# Shaping a minibinder against a Meloidogyne expansin-like protein

The target was an expansin-like EG45 domain-containing protein from Meloidogyne, possibly just one domain of it: MCLSEENASGVVDSYLDTPRDGIFTFYGIGGEGACGIDTASASIPGMSAAASYVLFDSNAKWIPSCFEDKHVVRNDKICINKCVKIEYKGKTLTVPINNECPGCPVNHVDLSRKAFDWLEPLDGVVGRATSSTIIFFIFKKIFLDATITYIKC

The starting design was a 69-residue minibinder: MRERDEEFYEEFFKRFEKKYEKPFEEFLEEFKKRNPGYDPEDLEEAVIEFVRKYNGEFYEDFYEFRRRR

Modelled complex:
Amino acid sequence: MCLSEENASGVVDSYLDTPRDGIFTFYGIGGEGACGIDTASASIPGMSAAASYVLFDSNAKWIPSCFEDKHVVRNDKICINKCVKIEYKGKTLTVPINNECPGCPVNHVDLSRKAFDWLEPLDGVVGRATSSTIIFFIFKKIFLDATITYIKC
Amino acid sequence: MRERDEEFYEEFFKRFEKKYEKPFEEFLEEFKKRNPGYDPEDLEEAVIEFVRKYNGEFYEDFYEFRRRR
């Protein structure tokens, strides 16, 4: 990314470096890249986050990127060199923000599957359980309490 | 750091379990058709895809329930 934060819209500084008691989930709602950044090209292979809509500027401009194909990217401060740090069960994971979670308050981040699996693997789900047992497992497993901190990468 | 509230999740589950039981059963039938090598004793991938399909509803229900408390 050759975007300059100095020229980007939005206000994120007041949210940075403040640990928050929050949650993380997986499989964010957005199938679209809210930043225009392909998840496969994230700086951490396959690991990224959709951050709360509160951190995004709805009026941000879309401008040509420095990528060779010049595809447009969102010129919004939250999309430029911003990460979220998740502290969970003695593990610490920091991933870049490349997407927006429309249903997330500021203390809720929605992780790519690979990032979520690194923090909380889903292994051990067995097929002998009833549908209600599986639904209960889902509710307890996908809303995971953690310390969430927005930072500059 | 907030501690996990097991009573909250049990109440949430009881409130919404019936909403998702039939959708999950229907989803699993279709998942098995799309994945003929699927191991019926290992639901991990089916659960992951189901959560992906319904996560918008899960979030809406979760925060609606949380606000009422």

The site combined the target's largely hydrophobic helix from Ser131 to Lys140, neighbouring loops, and strands bearing Thr25, His108, Asp110 and Asp145. All structures were computed, and every verdict on binding was a prediction from a modelled interface, never a measurement. Each round changed the best design so far, called the reference.

## The binder's two helices

The start had no reliable pose, so its contacts were unknown. Round 1 put aspartate in place of Asn55 and isoleucine in place of Tyr63, both in the binder's second helix. The variant underperformed in silico and also lacked a convincing pose.

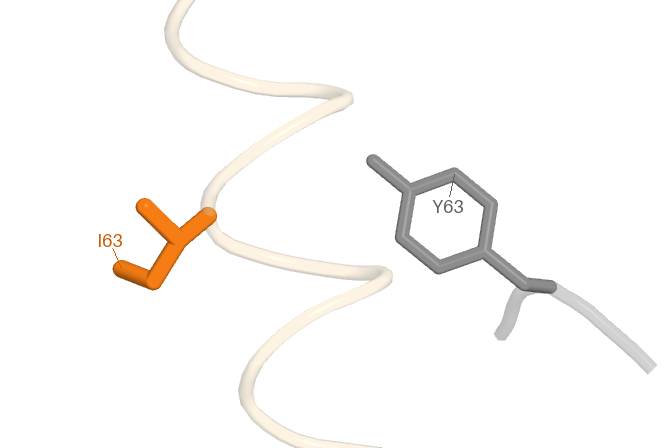
Isoleucine in place of Tyr63, with the old binder overlaid on the new pose and no target residue near enough to draw; close-ups show old side chains gray, new ones orange and target residues blue. The close-ups each come from a single predicted structure, whose polar contacts are dashed; a bond that most other predictions lack is treated as absent in the text.

Round 2 put methionine in place of Phe12 and tyrosine in place of Glu17 in the first helix, and aspartate in place of Glu45 in the second. This was predicted to impair binding, and placement stayed uncertain.

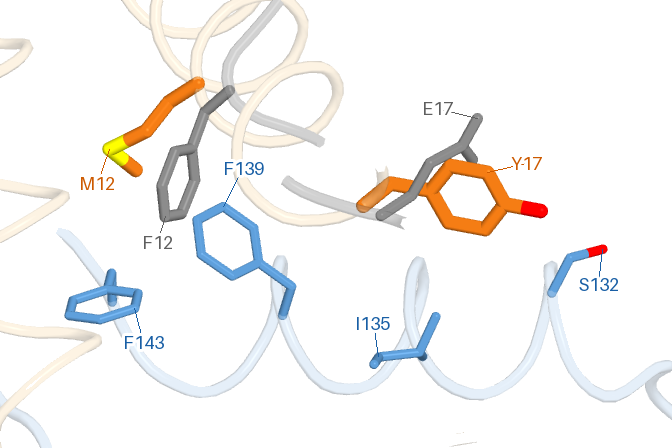
Changes at 12 and 17, with target Ser132, Ile135, Phe139 and Phe143.

Round 3 tried proline in place of Glu3, in the opening loop, and lysine in place of Val47, in the second helix. It underperformed in silico, leaving no dependable contacts to explain why.

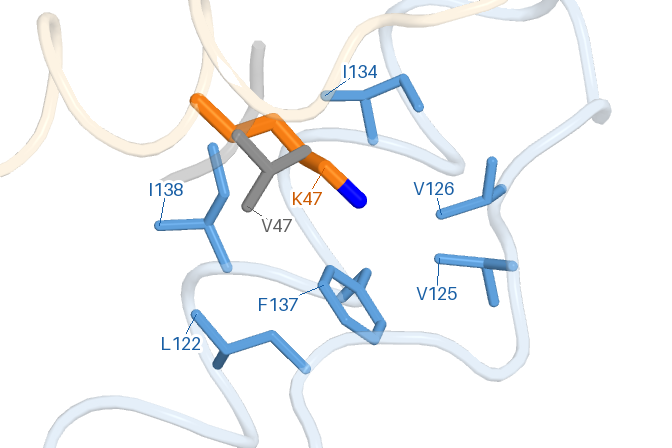
Lysine in place of Val47, with target Leu122, Val125, Ile134 and Ile138.

Round 4 put valine in place of Glu41 and glutamine in place of Tyr63, both in the second helix. The pair was predicted to impair binding, again without a settled pose.

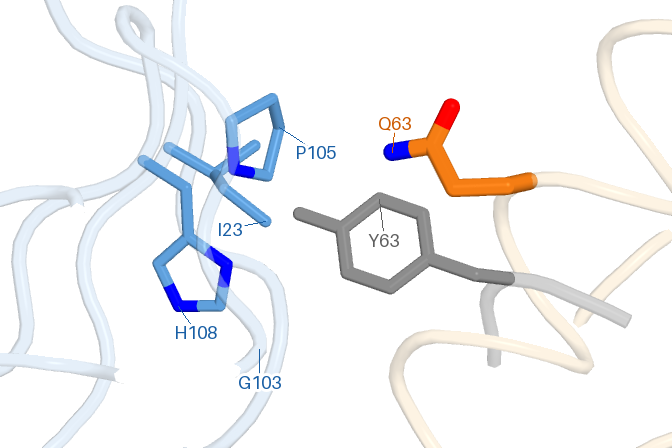
Glutamine in place of Tyr63, with target Ile23, Pro105 and His108.

Round 5 brought tyrosine in place of Phe13 and leucine in place of Phe16, in the first helix. The design outperformed the start in silico and became the reference. Both residues packed against target Phe139, while Tyr13 also touched target Lys140 and hydrogen-bonded to the Phe139 backbone. The added hydroxyl may have fixed the helix's position, though leucine could share the credit.

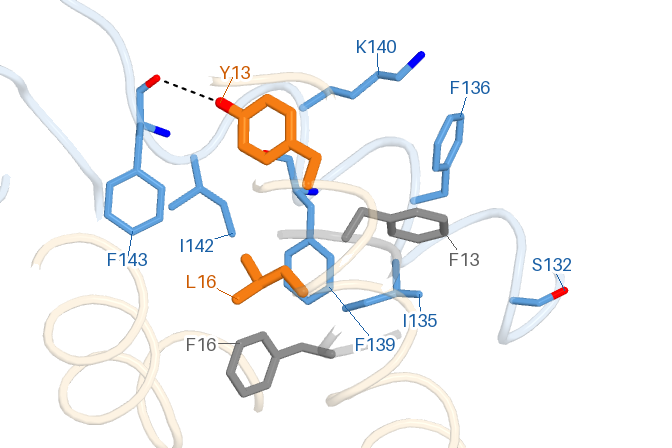
Changes at 13 and 16, with target Phe136, Phe139 and Lys140.

## The target's helix and neighbouring strands

Round 6 put isoleucine in place of Tyr13, aspartate in place of Glu17 and tryptophan in place of Tyr59. Tyr13 had held target Phe139 and Glu17 had touched target Phe136; Tyr59 had lain against target Cys101, His108 and Phe143, hydrogen-bonding to Thr25 and Asp110. The changes were predicted to impair binding severely, and the pose became unreliable. Losing Tyr13's ring and hydroxyl, or crowding position 59, could explain it.

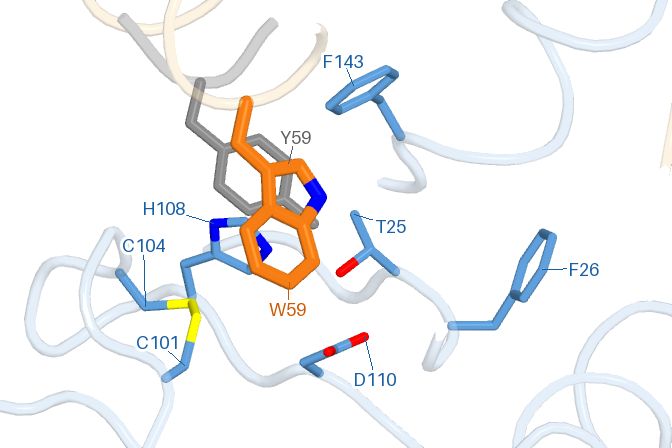
Tryptophan in place of Tyr59, with target Thr25, His108, Asp110 and Phe143.

Round 7 tried tryptophan in place of Glu45, which had formed a salt bridge with target Arg113, and leucine in place of Tyr63, which had touched target Pro105 and hydrogen-bonded to His108. It underperformed badly in silico, with no trustworthy pose. Neither replacement could have reproduced the old polar interaction.

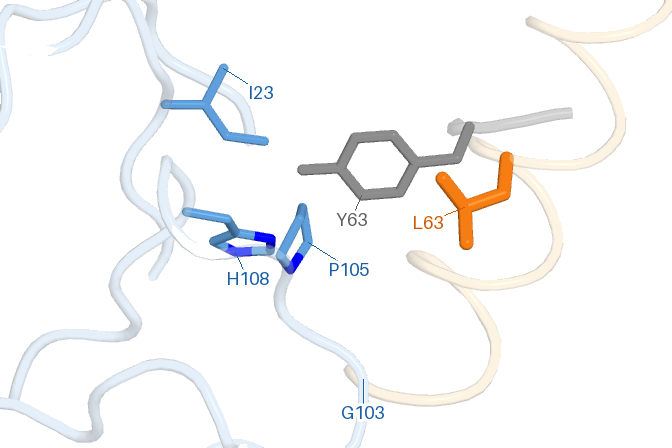
Leucine in place of Tyr63, with target Pro105 and His108.

Round 8 put histidine in place of Glu17, leucine in place of Glu21 and arginine in place of Asn55. The glutamates had rested on target Phe136 and Ser132 respectively, while Asn55 had grazed target Tyr27 and Asp110. The trio was predicted to improve binding and was carried forward. His17 added hydrogen bonds to target Ser132, Leu21 covered target Ser131 and Ser132, and Arg55 lay on target Tyr27 with a salt bridge to Asp110. Together these probably outweighed the loss of Tyr13's bond to the target backbone.

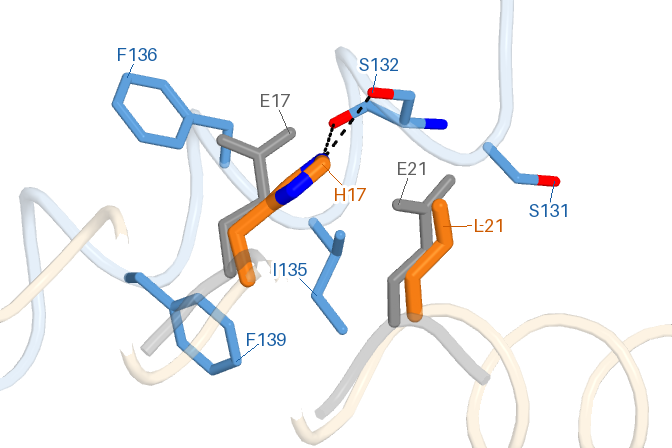
Changes at 17 and 21, with target Ser131, Ser132 and Phe136.

Round 9 tried glutamine in place of Glu45, still paired with target Arg113, and tryptophan in place of Tyr63, still on target Pro105 and His108. The variant underperformed in silico. Trp63 kept the hydrogen bond and also reached target Ile23 and Asn107, while binder Glu44 took over the salt bridge as Gln45 disengaged. Some peripheral packing vanished, but the contacts offered no clear explanation.

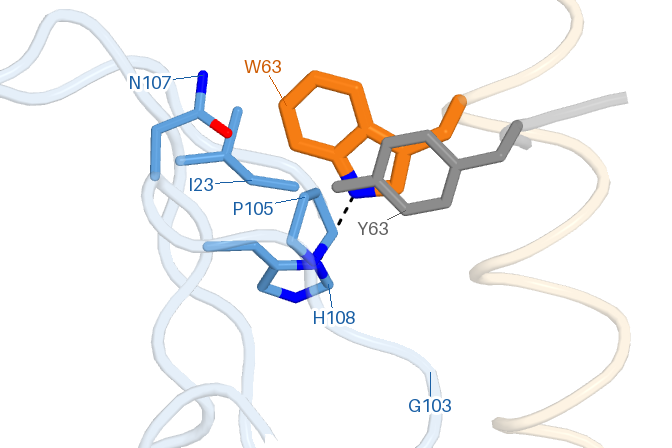
Tryptophan in place of Tyr63, with target Ile23, Pro105, Asn107 and His108.

Round 10 changed the first helix, with asparagine in place of Tyr9, which had hydrogen-bonded to target Asp145, and tyrosine in place of Lys14, which had brushed target Phe136. This was predicted to impair binding greatly, and no firm pose survived. Asparagine may have been too short to reach the aspartate.

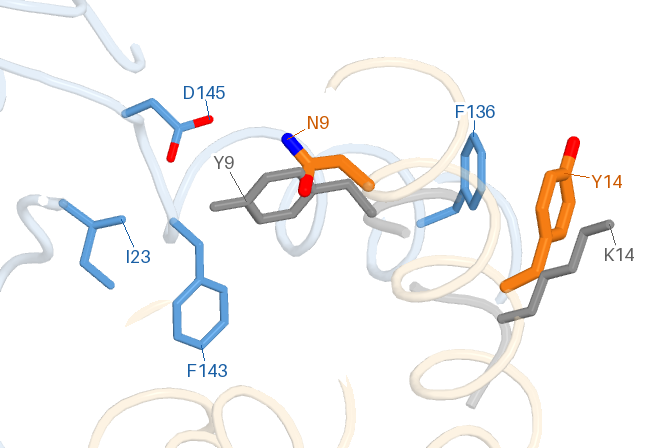
Changes at 9 and 14, with target Phe136, Phe143 and Asp145.

## Around target Phe143 and Ser132

Round 11 put alanine in place of Val47, phenylalanine in place of Tyr59 and tyrosine in place of Phe62. Val47 had touched target Val125, Ile134 and Ile138; Tyr59 had hydrogen-bonded to target Thr25, Phe26 and Asp110; Phe62 had lain on target Ile23 and Phe143. The design outperformed the reference in silico and replaced it. Phe59 kept its packing without the hydrogen bonds, Tyr62 kept the same partners, and Ala47 made only glancing contact. The gain had no obvious source, but the hydroxyl at 59 appeared dispensable.

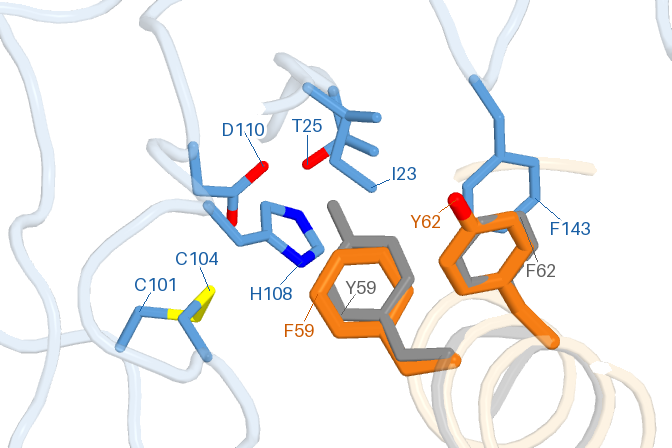
Changes at 59 and 62, with target Ile23, Thr25, His108 and Phe143.

Round 12 tried histidine in place of Phe59, which had packed between target Thr25, His108 and Phe143, and serine in place of Tyr63, the partner of target Pro105 and His108. It underperformed by a wide margin in silico and could not be placed reliably. Smaller, more polar side chains presumably covered this patch poorly.

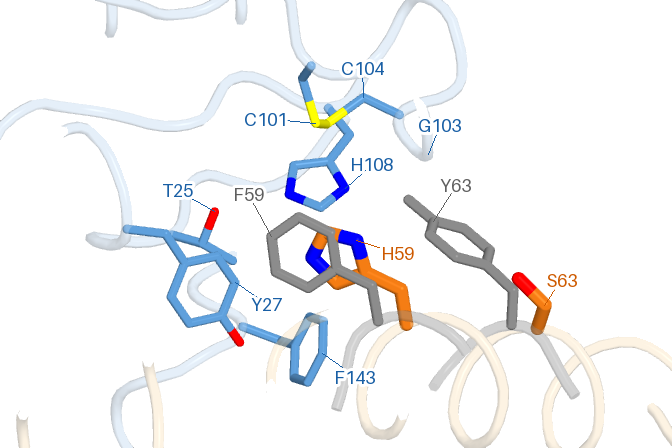
Changes at 59 and 63, with target Thr25, His108 and Phe143.

Round 13 put isoleucine in place of Phe12, lysine in place of Tyr20 and lysine in place of Arg52. The rings had packed on target Phe143 and Phe139 respectively, and Arg52 had sat near the like-charged target Arg113. The set was predicted to impair binding sharply, leaving the pose uncertain. Since position 52 stayed positive, the lost aromatic packing seemed the likelier cause.

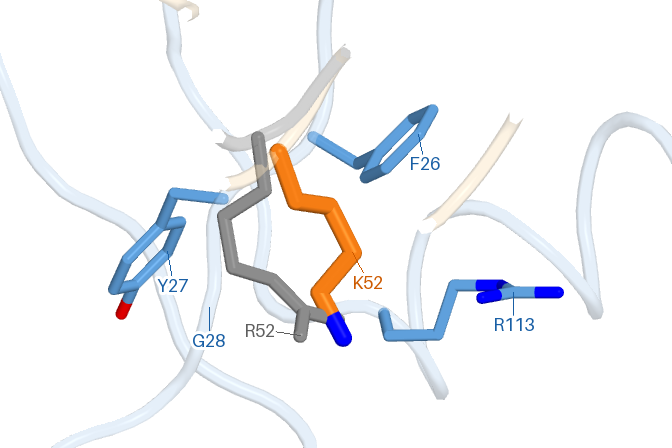
Lysine in place of Arg52, with target Phe26, Gly28 and Arg113.

Round 14 tried methionine in place of Phe12, on target Phe143, and asparagine in place of Leu21, on target Ser131 and Ser132. The pair underperformed heavily in silico. Met12 found no lasting partner, Asn21 only skimmed the serines, and binder Arg4 lost its hold on target Phe143 and Asp145. Poorer packing along the first helix was a plausible cause.

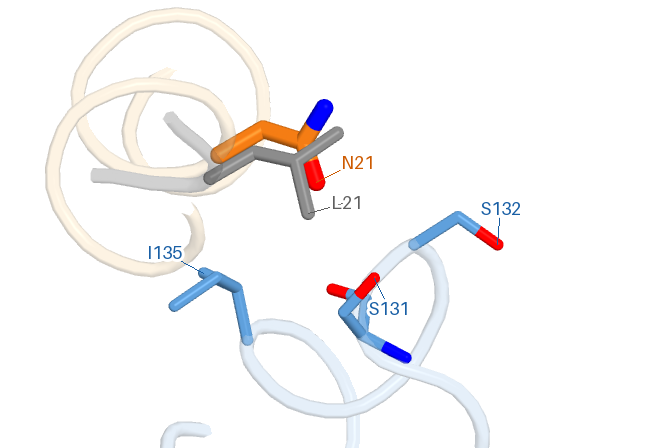
Asparagine in place of Leu21, with target Ser131, Ser132 and Ile135.

Round 15 put leucine in place of His17, hydrogen-bonded to target Ser132, and lysine in place of Arg55, paired with target Asp110. Predicted binding was essentially unchanged, so the reference stood. Lys55 preserved the salt bridge and Leu17 packed on target Ser132 and Phe136, suggesting that histidine's hydrogen bonds were optional.

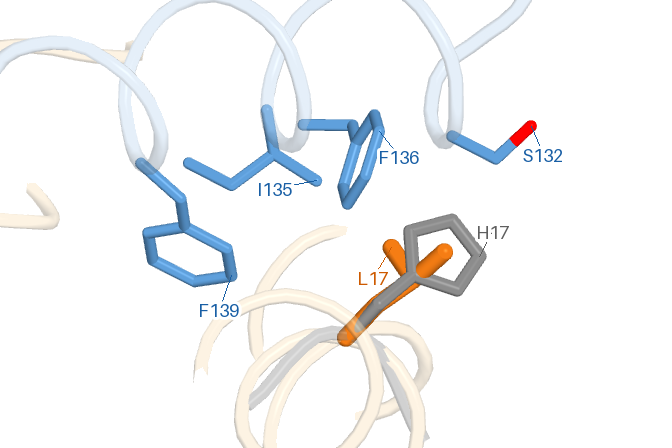
Leucine in place of His17, with target Ser132 and Phe136.

## Target Phe139 and the rim

Round 16 put arginine in place of Glu41, which had grazed target Val126, and leucine in place of Phe58, which had touched target Phe139, Ile142 and Phe143. This was predicted to improve binding and became the reference. Arg41 had no persistent partner and Leu58 retained only target Phe139, but binder Glu25, Leu43 and Val51 gained contacts with target Ser131, Ile134 and Phe139 respectively. The smaller leucine may have let the helices settle closer.

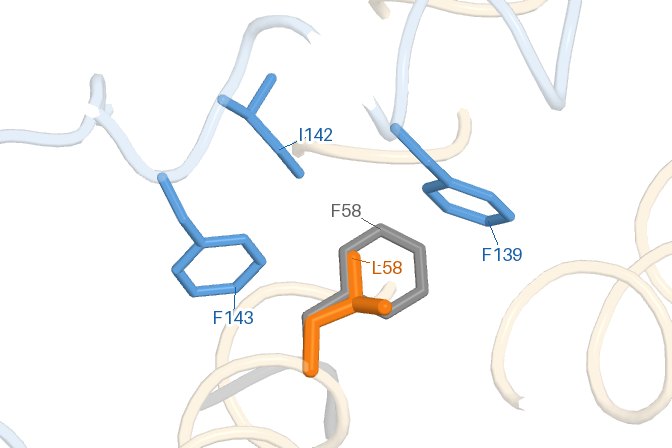
Leucine in place of Phe58, with target Phe139, Ile142 and Phe143.

Round 17 tried phenylalanine in place of Tyr13, by now hydrogen-bonded to the backbone of target Lys140, and tyrosine in place of Leu21, on target Ser132. The variant underperformed greatly in silico. Phe13 lost that bond and its contact with target Phe136, Tyr21 disengaged, and binder His17 and Glu25 lost hydrogen bonds to the target's serines. The missing hydroxyl, the bulkier residue at 21, or both may have shifted the helix.

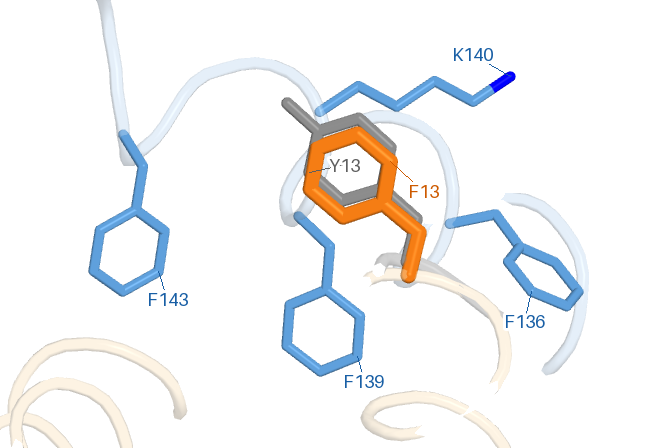
Phenylalanine in place of Tyr13, with target Phe136, Phe139 and Lys140.

Round 18 put leucine in place of Met1, which had brushed target Asp21, and lysine in place of Arg4, which had bonded to target Asp145 and the Phe143 backbone. The design performed about equally in silico and was not kept. Neither new residue engaged the target consistently, so this loop probably contributed little.

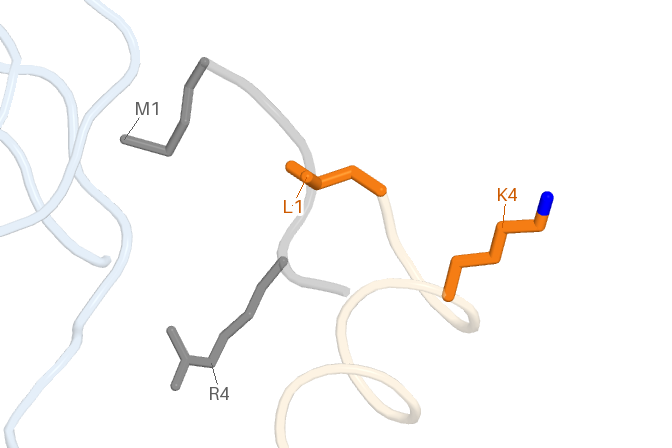
Changes at 1 and 4, with the old binder overlaid on the new pose and no target residue near enough to draw.

Round 19 put glutamine in place of Arg52, which had touched target Gly28 near Arg113, and arginine in place of Glu60, which had no regular partner. The pair outperformed the reference in silico and was kept. Gln52 packed on target Phe26 and Gly28, Arg60 stayed free, and binder Phe59 lost contact with target Cys101 and Asp110. Relieving repulsion from target Arg113 was the likeliest benefit, though neither change was tested alone.

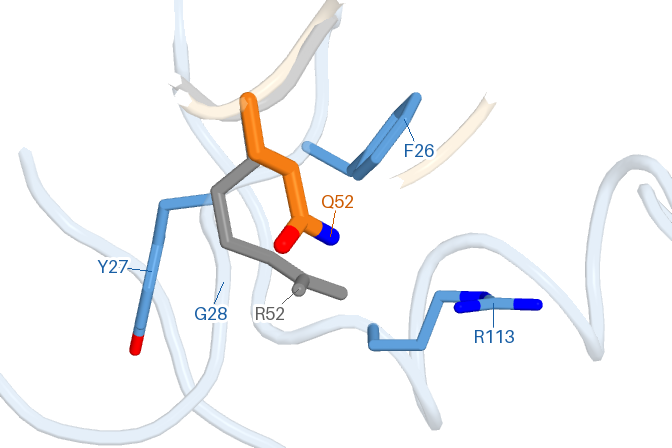
Glutamine in place of Arg52, with target Phe26, Gly28 and Arg113.

## What the target wanted

The best design combined rounds 5, 8, 11, 16 and 19, and far outperformed the start in silico, with a confidently modelled interface: MRERDEEFYEEFYKRLHKKYLKPFEEFLEEFKKRNPGYDPRDLEEAAIEFVQKYRGELFRDYYEFRRRR

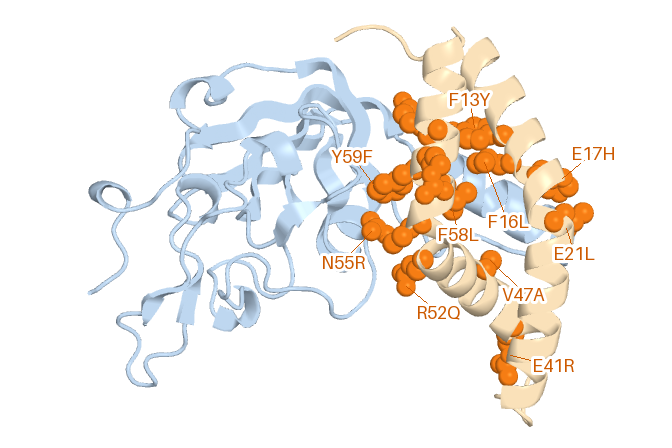
The final complex, target pale blue and binder pale orange, with side chains that differ from the start as orange spheres.

The predictions favored hydrophobic cover for the target's helix: binder Tyr13, Leu16, Tyr20, Val51 and Leu58 around target Phe139, and Phe24, Leu43 and Ala47 against target Ile134. They favored binder rings at 12, 59 and 62 around target Phe143, and leucine at 21 beside target Ser132.

The preferred polar partners were binder tyrosines at 9, 13 and 63, bonding respectively to target Asp145, the Lys140 backbone and His108. Arginine or lysine at 55 suited target Asp110, and neutral glutamine at 52 suited the approach to target Arg113. Position 17 accepted histidine or leucine, and the opening loop seemed forgiving.

Because changes always came in groups, the warnings were provisional. The predictions argued against removing the rings at 9, 12, 20 or 63, dropping the hydroxyl at 13, placing asparagine or tyrosine at 21, and using histidine or tryptophan at 59.